# Nanobody swaps against a bacterial type III effector

The target is a bacterial type III effector.

Target sequence: MALGFGMKMELQQFLDALASSPEKIEFETTMAVIEDNYDFTPAAFTNGNTQNDANENNGSCKIFAFGLLNALDKEATLACFGRFYREDVLLHPENNDHQNIRNFMVTGWEGIQFETSALTAK

Starting nanobody, numbered sequentially: EVQLQESGGGLVQAGGSLRLSCAASGSTQGIARMGWYRQAPGKQREVVAVISISGVKMYVDSVKGRFTISRDNAKNTVYLQMNSLKPEDTAVYYCNVKASYRTGEEEWGKGTLVTVSS

Every structure and binding effect here, however believable, is computed rather than measured.

## K98→M and Y101→L

What happens when the nanobody's CDR3 trades a lysine and a tyrosine for methionine and leucine?

Prediction: The mutant is strongly disfavored by the calculation. In the starting design, our first incumbent, K98 lies against target N70 and A71, and Y101 against target L18, A19, L72 and A76. The mutant has no reliable docked structure, and neither swap can be blamed alone.

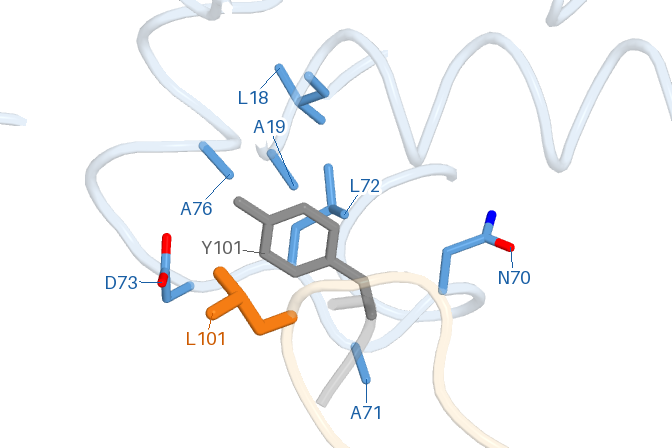
Y101→L overlaid on the earlier pose near target L18, A19, L72 and A76, with the old side chain gray, the new orange and target residues blue. The close-ups each come from a single predicted structure, whose polar contacts are dashed; the text goes by what most predictions agree on, which may be fewer bonds.

## S54→E

How does glutamate compare with serine in CDR2?

Prediction: The calculation favors it, making this mutant the incumbent. Serine only grazes target W109 and E110, whereas glutamate rests against W109. Its longer side chain may cover the indole ring well enough to offset a lost salt bridge between binder K64 and target E115.

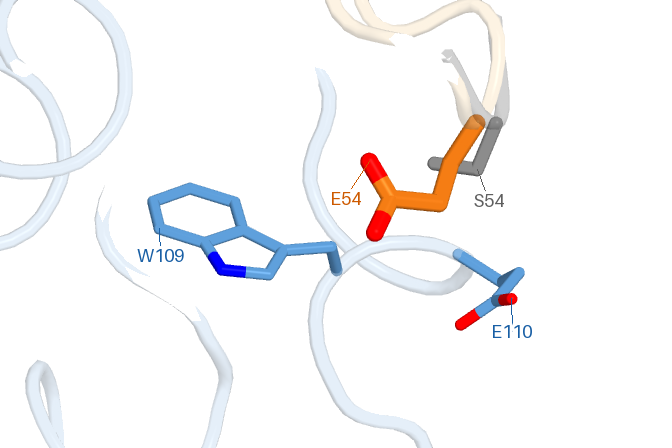
S54→E beside target W109 and E110.

## E54→K

What if that charge is reversed?

Prediction: Lysine is disfavored. It exchanges contact with target W109 for packing and a salt bridge with target E110, and binder K64 regains its bridge to E115. Those charge pairs do not explain the result, though leaving the tryptophan may contribute.

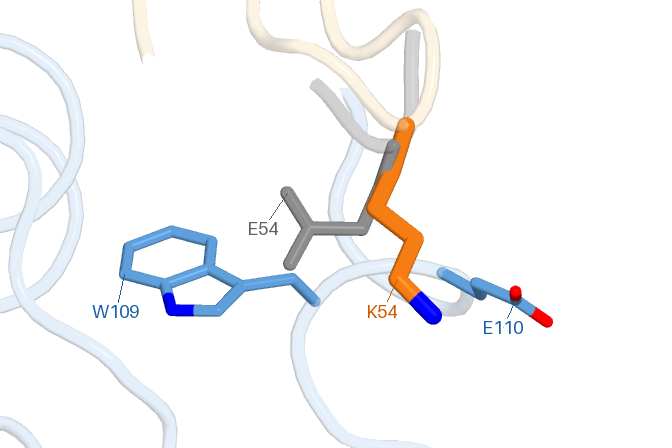
E54→K beside target W109 and E110.

## M58→N

Can asparagine stand in for CDR2's methionine?

Prediction: No, the calculation strongly disfavors it. M58 nestles among target A65, L68, L69, F114 and S117, while the mutant cannot be placed with confidence. A short polar amide probably fills this largely hydrophobic pocket poorly.

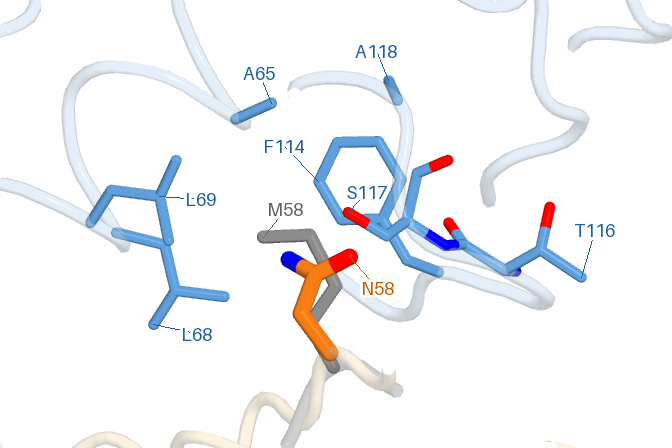
M58→N among target A65, L68, L69, F114 and S117.

## V50→Y and R102→L

What comes of tyrosine in CDR2 together with leucine in CDR3?

Prediction: The pair is heavily disfavored. Y50 touches target L68 and L69, as valine does, and L102 meets target A19, which arginine only brushes. Binder K64 regains its salt bridge, but binder M58 loses target L69 and binder D61 loses target T116. The bulky ring may crowd its neighbors, although neither swap is tested alone.

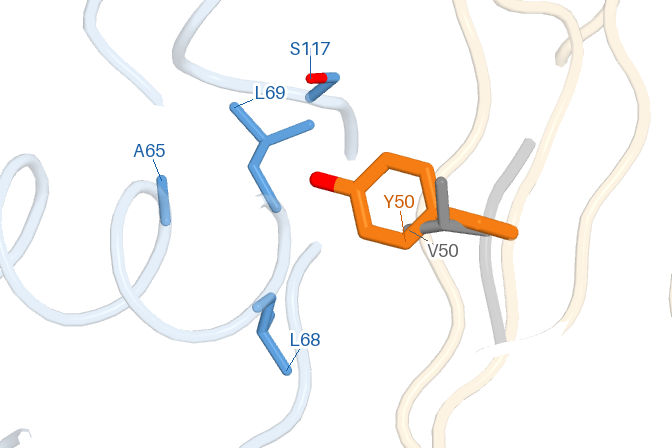
V50→Y near target L68 and L69.

## V56→A and Y59→R

How does CDR2 fare with a smaller residue at 56 and a positive one at 59?

Prediction: Favored by the calculation, this mutant becomes the incumbent. A56 keeps valine's contacts with target L68, W109 and I112. R59 retains the backbone hydrogen bond to target S117 and also engages target E115 through packing, a salt bridge and a hydrogen bond to its backbone.

Elsewhere, binder R33 shifts its packing from target L69 to L68, and binder Y101 gains a backbone hydrogen bond with target A71. Arginine seems well matched to the acidic E115, but the credit belongs to the pair.

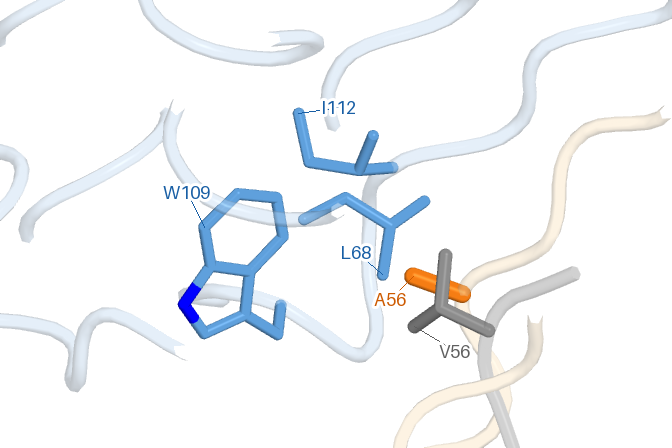
V56→A beside target L68, W109 and I112.

## E54→N and G55→R

What about asparagine and arginine side by side in CDR2?

Prediction: The calculation comes down strongly against them. N54 keeps the incumbent's contacts with target W109 and E110, and R55, like glycine, hardly reaches target Q113. Binder R33 loses target L68, R59 its packing on E115, and Y101 its bond to A71. Replacing a flexible glycine might strain the loop, but the swaps cannot be separated.

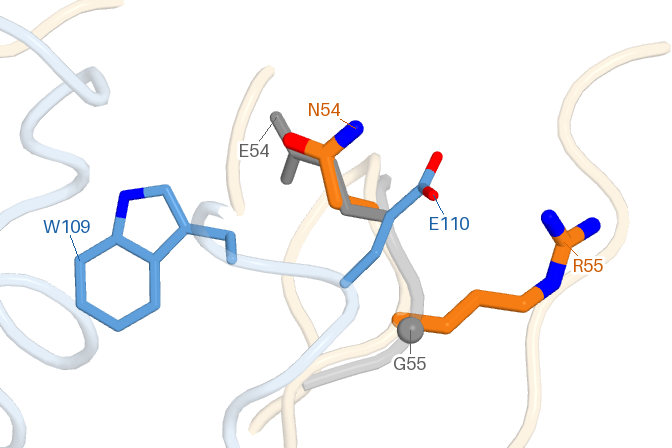
E54→N and G55→R near target W109 and E110.

## R33→W

What does tryptophan do in place of CDR1's arginine?

Prediction: It is strongly disfavored. Arginine touches target L68 and hydrogen-bonds to the backbone of L69. Tryptophan bonds to the L68 backbone instead and contacts L68, A71 and W109, while binder K98 picks up a bond to L69. The added contacts do not account for the decline; a rigid ring may suit this site less than a flexible, charged hydrogen-bond donor.

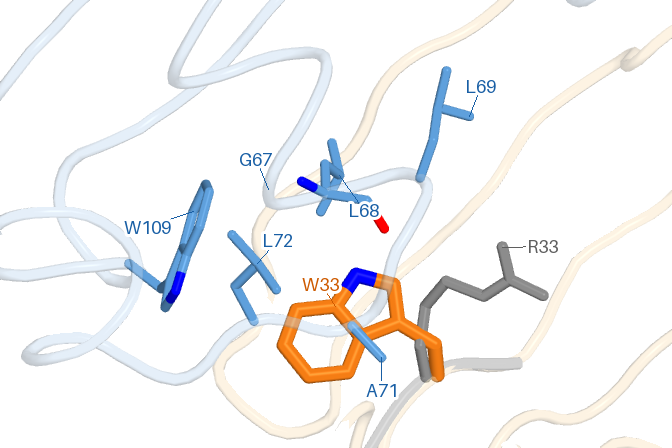
R33→W near target L68, L69, A71 and W109.

## Y101→W

And tryptophan in place of CDR3's tyrosine?

Prediction: The calculation has no clear preference, so the incumbent stays. W101 keeps target L18, A19, L72 and A76, adds packing on L15 and A71, and trades the backbone bond with A71 for a hydrogen bond to D73. Binder K64 replaces R59 as the salt-bridge partner of target E115. Either aromatic ring appears to cover this hydrophobic patch adequately.

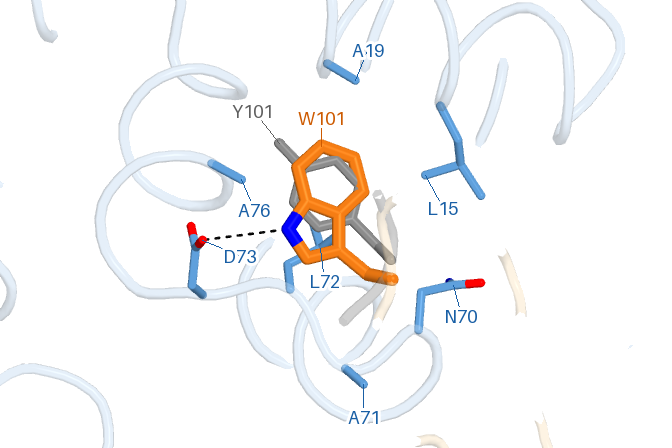
Y101→W near target L15, A19, L72, D73 and A76.

## E54→K

How does lysine at 54 fare now that the nanobody carries A56 and R59?

Prediction: It is again disfavored by the calculation. This time it touches both target W109 and E110, just as glutamate does. Losing the tryptophan therefore cannot be the whole explanation, and the contacts offer no other.

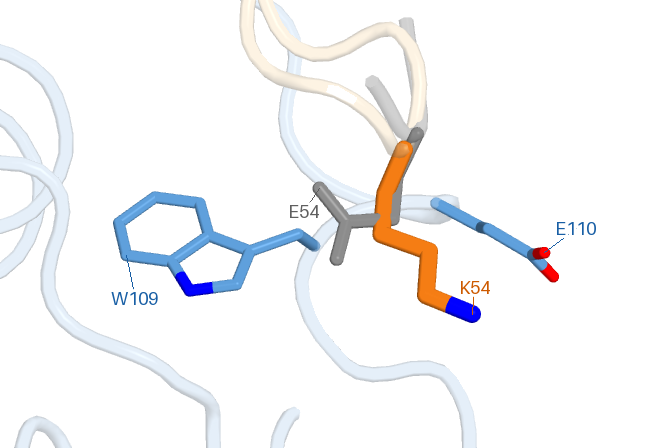
E54→K next to target W109 and E110.

## R102→K

Does it matter which basic residue occupies 102 in CDR3?

Prediction: Lysine is neither favored nor disfavored, and arginine stays. R102 leans on target A19, while K102 merely skims A19 and D73. That packing apparently contributes little.

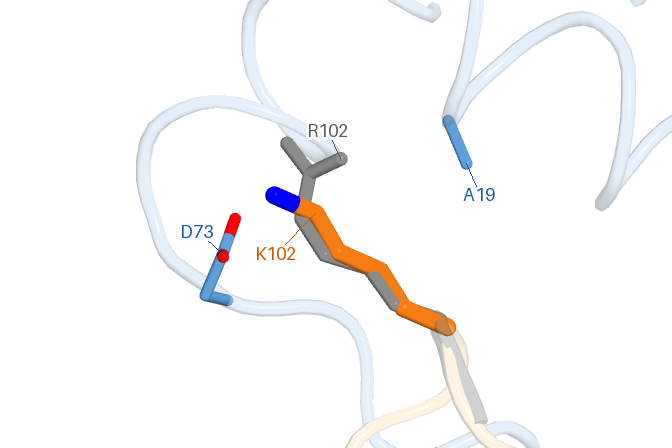
R102→K near target A19 and D73.

## S52→N

What changes when CDR2's serine 52 becomes asparagine?

Prediction: The swap is favored by the calculation and gives a new incumbent. Serine scarcely meets target L68 and W109; asparagine lies against both, plausibly filling a gap. Binder R33 moves its packing from target L68 to L69 and A71, and binder Y101 loses its backbone bond with A71.

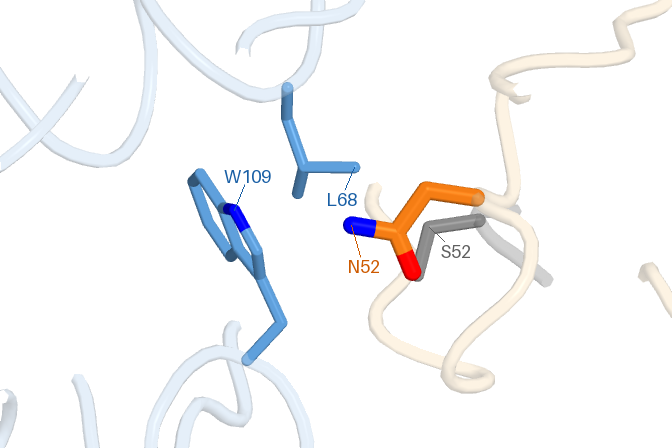
S52→N beside target L68 and W109.

## N52→G

Suppose that side chain is removed altogether?

Prediction: The calculation disfavors glycine. It only grazes target L68 and leaves W109, which binder A56 also loses. A new hydrogen bond from binder E54 to the target E110 backbone evidently does not compensate. Together with serine, this suggests that position 52 needs enough bulk to reach both hydrophobic residues.

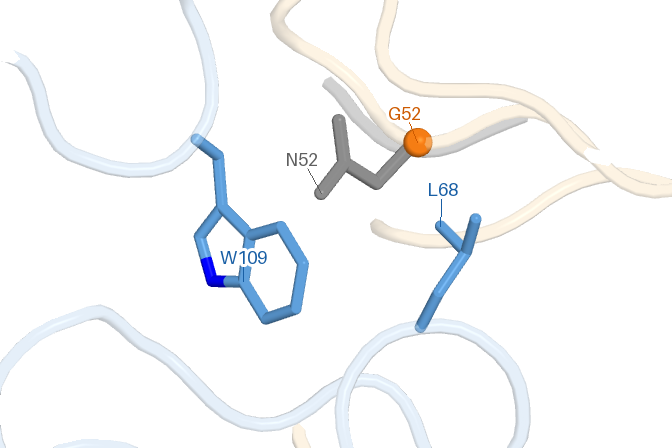
N52→G beside target L68 and W109.

## E54→Q

Does position 54 need its negative charge?

Prediction: Glutamine comes out about level, leaving the incumbent in place. It contacts target W109 and E110 as glutamate does. Their shared length and shape seem to matter more than the negative charge.

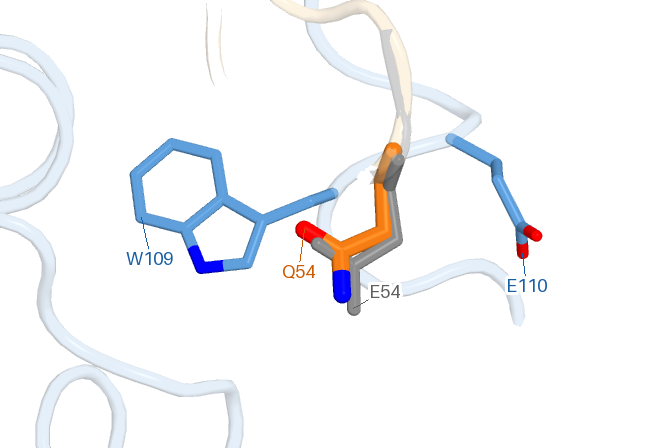
E54→Q beside target W109 and E110.

## R33→F

How does phenylalanine do at CDR1 position 33?

Prediction: It is disfavored by the calculation. F33 keeps arginine's contacts with target L69 and A71 and adds L68, but its ring cannot hydrogen-bond to the L69 backbone. Both aromatic replacements lose that bond, which suggests it is worth more than extra packing.

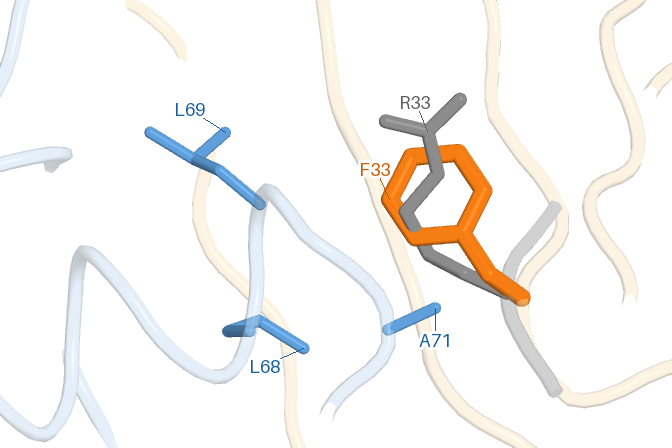
R33→F near target L68, L69 and A71.

## K57→I and Y101→N

What follows from isoleucine in CDR2 combined with asparagine in CDR3?

Prediction: This mutant is sharply disfavored. Where K57 hardly touches the target, I57 gains a backbone hydrogen bond with target F114. N101, however, gives up target L18, A19, L72 and A76 and only brushes A71. Binder M58 also loses target L68, and R59 loses its bonds to E115, which pairs with binder K64 instead. Uncovering the hydrophobic patch is a likely cost, though neither swap is isolated.

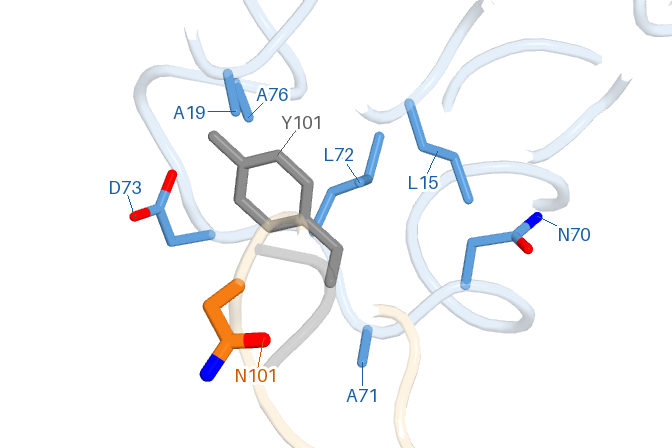
Y101→N near target A19, A71, L72 and A76.

## V50→D

Can aspartate replace the valine at CDR2 position 50?

Prediction: The calculation strongly disfavors it. Valine sits against target L69, while aspartate makes only glancing contact with L68 and L69. Binder K57 and Y101 gain contacts, but E54 loses target E110, A56 loses L68, and R59 loses its bond to the E115 backbone. A carboxylate beside leucines probably sheds water without finding a polar partner.

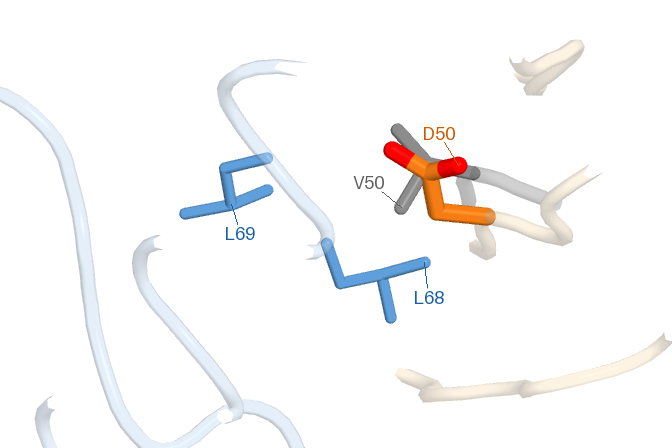
V50→D near target L68 and L69.

## The overall design

The best design carries S52→N, S54→E, V56→A and Y59→R, all in CDR2. The calculation strongly favors it over the start and models its interface with confidence.

Final sequence: EVQLQESGGGLVQAGGSLRLSCAASGSTQGIARMGWYRQAPGKQREVVAVINIEGAKMRVDSVKGRFTISRDNAKNTVYLQMNSLKPEDTAVYYCNVKASYRTGEEEWGKGTLVTVSS

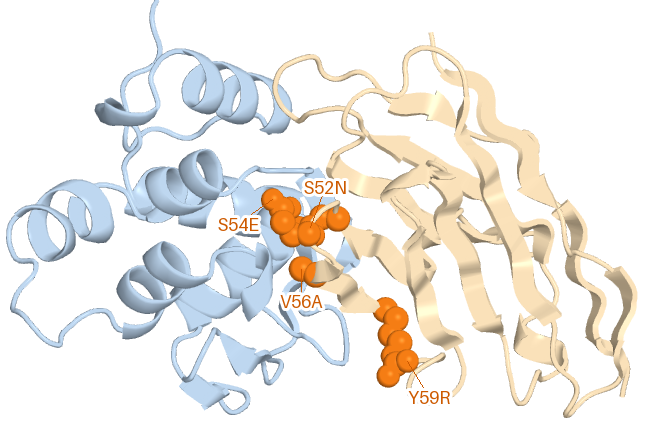
The final complex, with the target pale blue, the binder pale orange and the side chains that differ from the start as orange spheres.

## What does this target want?

The predictions favor hydrophobic cover around target L68 and L69, supplied by the binder's compact V50 and flexible M58. Around target L68 and W109, they favor asparagine over smaller residues at binder 52 and accept alanine at 56. Beside W109, binder 54 does best with glutamate or glutamine. The target patch of L18, A19, L72 and A76 appears to want a large aromatic at binder 101, either tyrosine or tryptophan.

Among polar contacts, the predictions favor binder R33 bonding to the target L69 backbone and, as tested alongside A56, binder R59 pairing with target E115. Binder 102 accepts arginine or lysine.

They disfavor aromatics at binder 33, aspartate at 50, glycine at 52, lysine at 54 and asparagine at 58. Tyrosine at 50, arginine at 55, methionine at 98 and smaller residues at 101 are suspect, but appear only in double mutants. An added contact, even a salt bridge, does not by itself mean better predicted binding.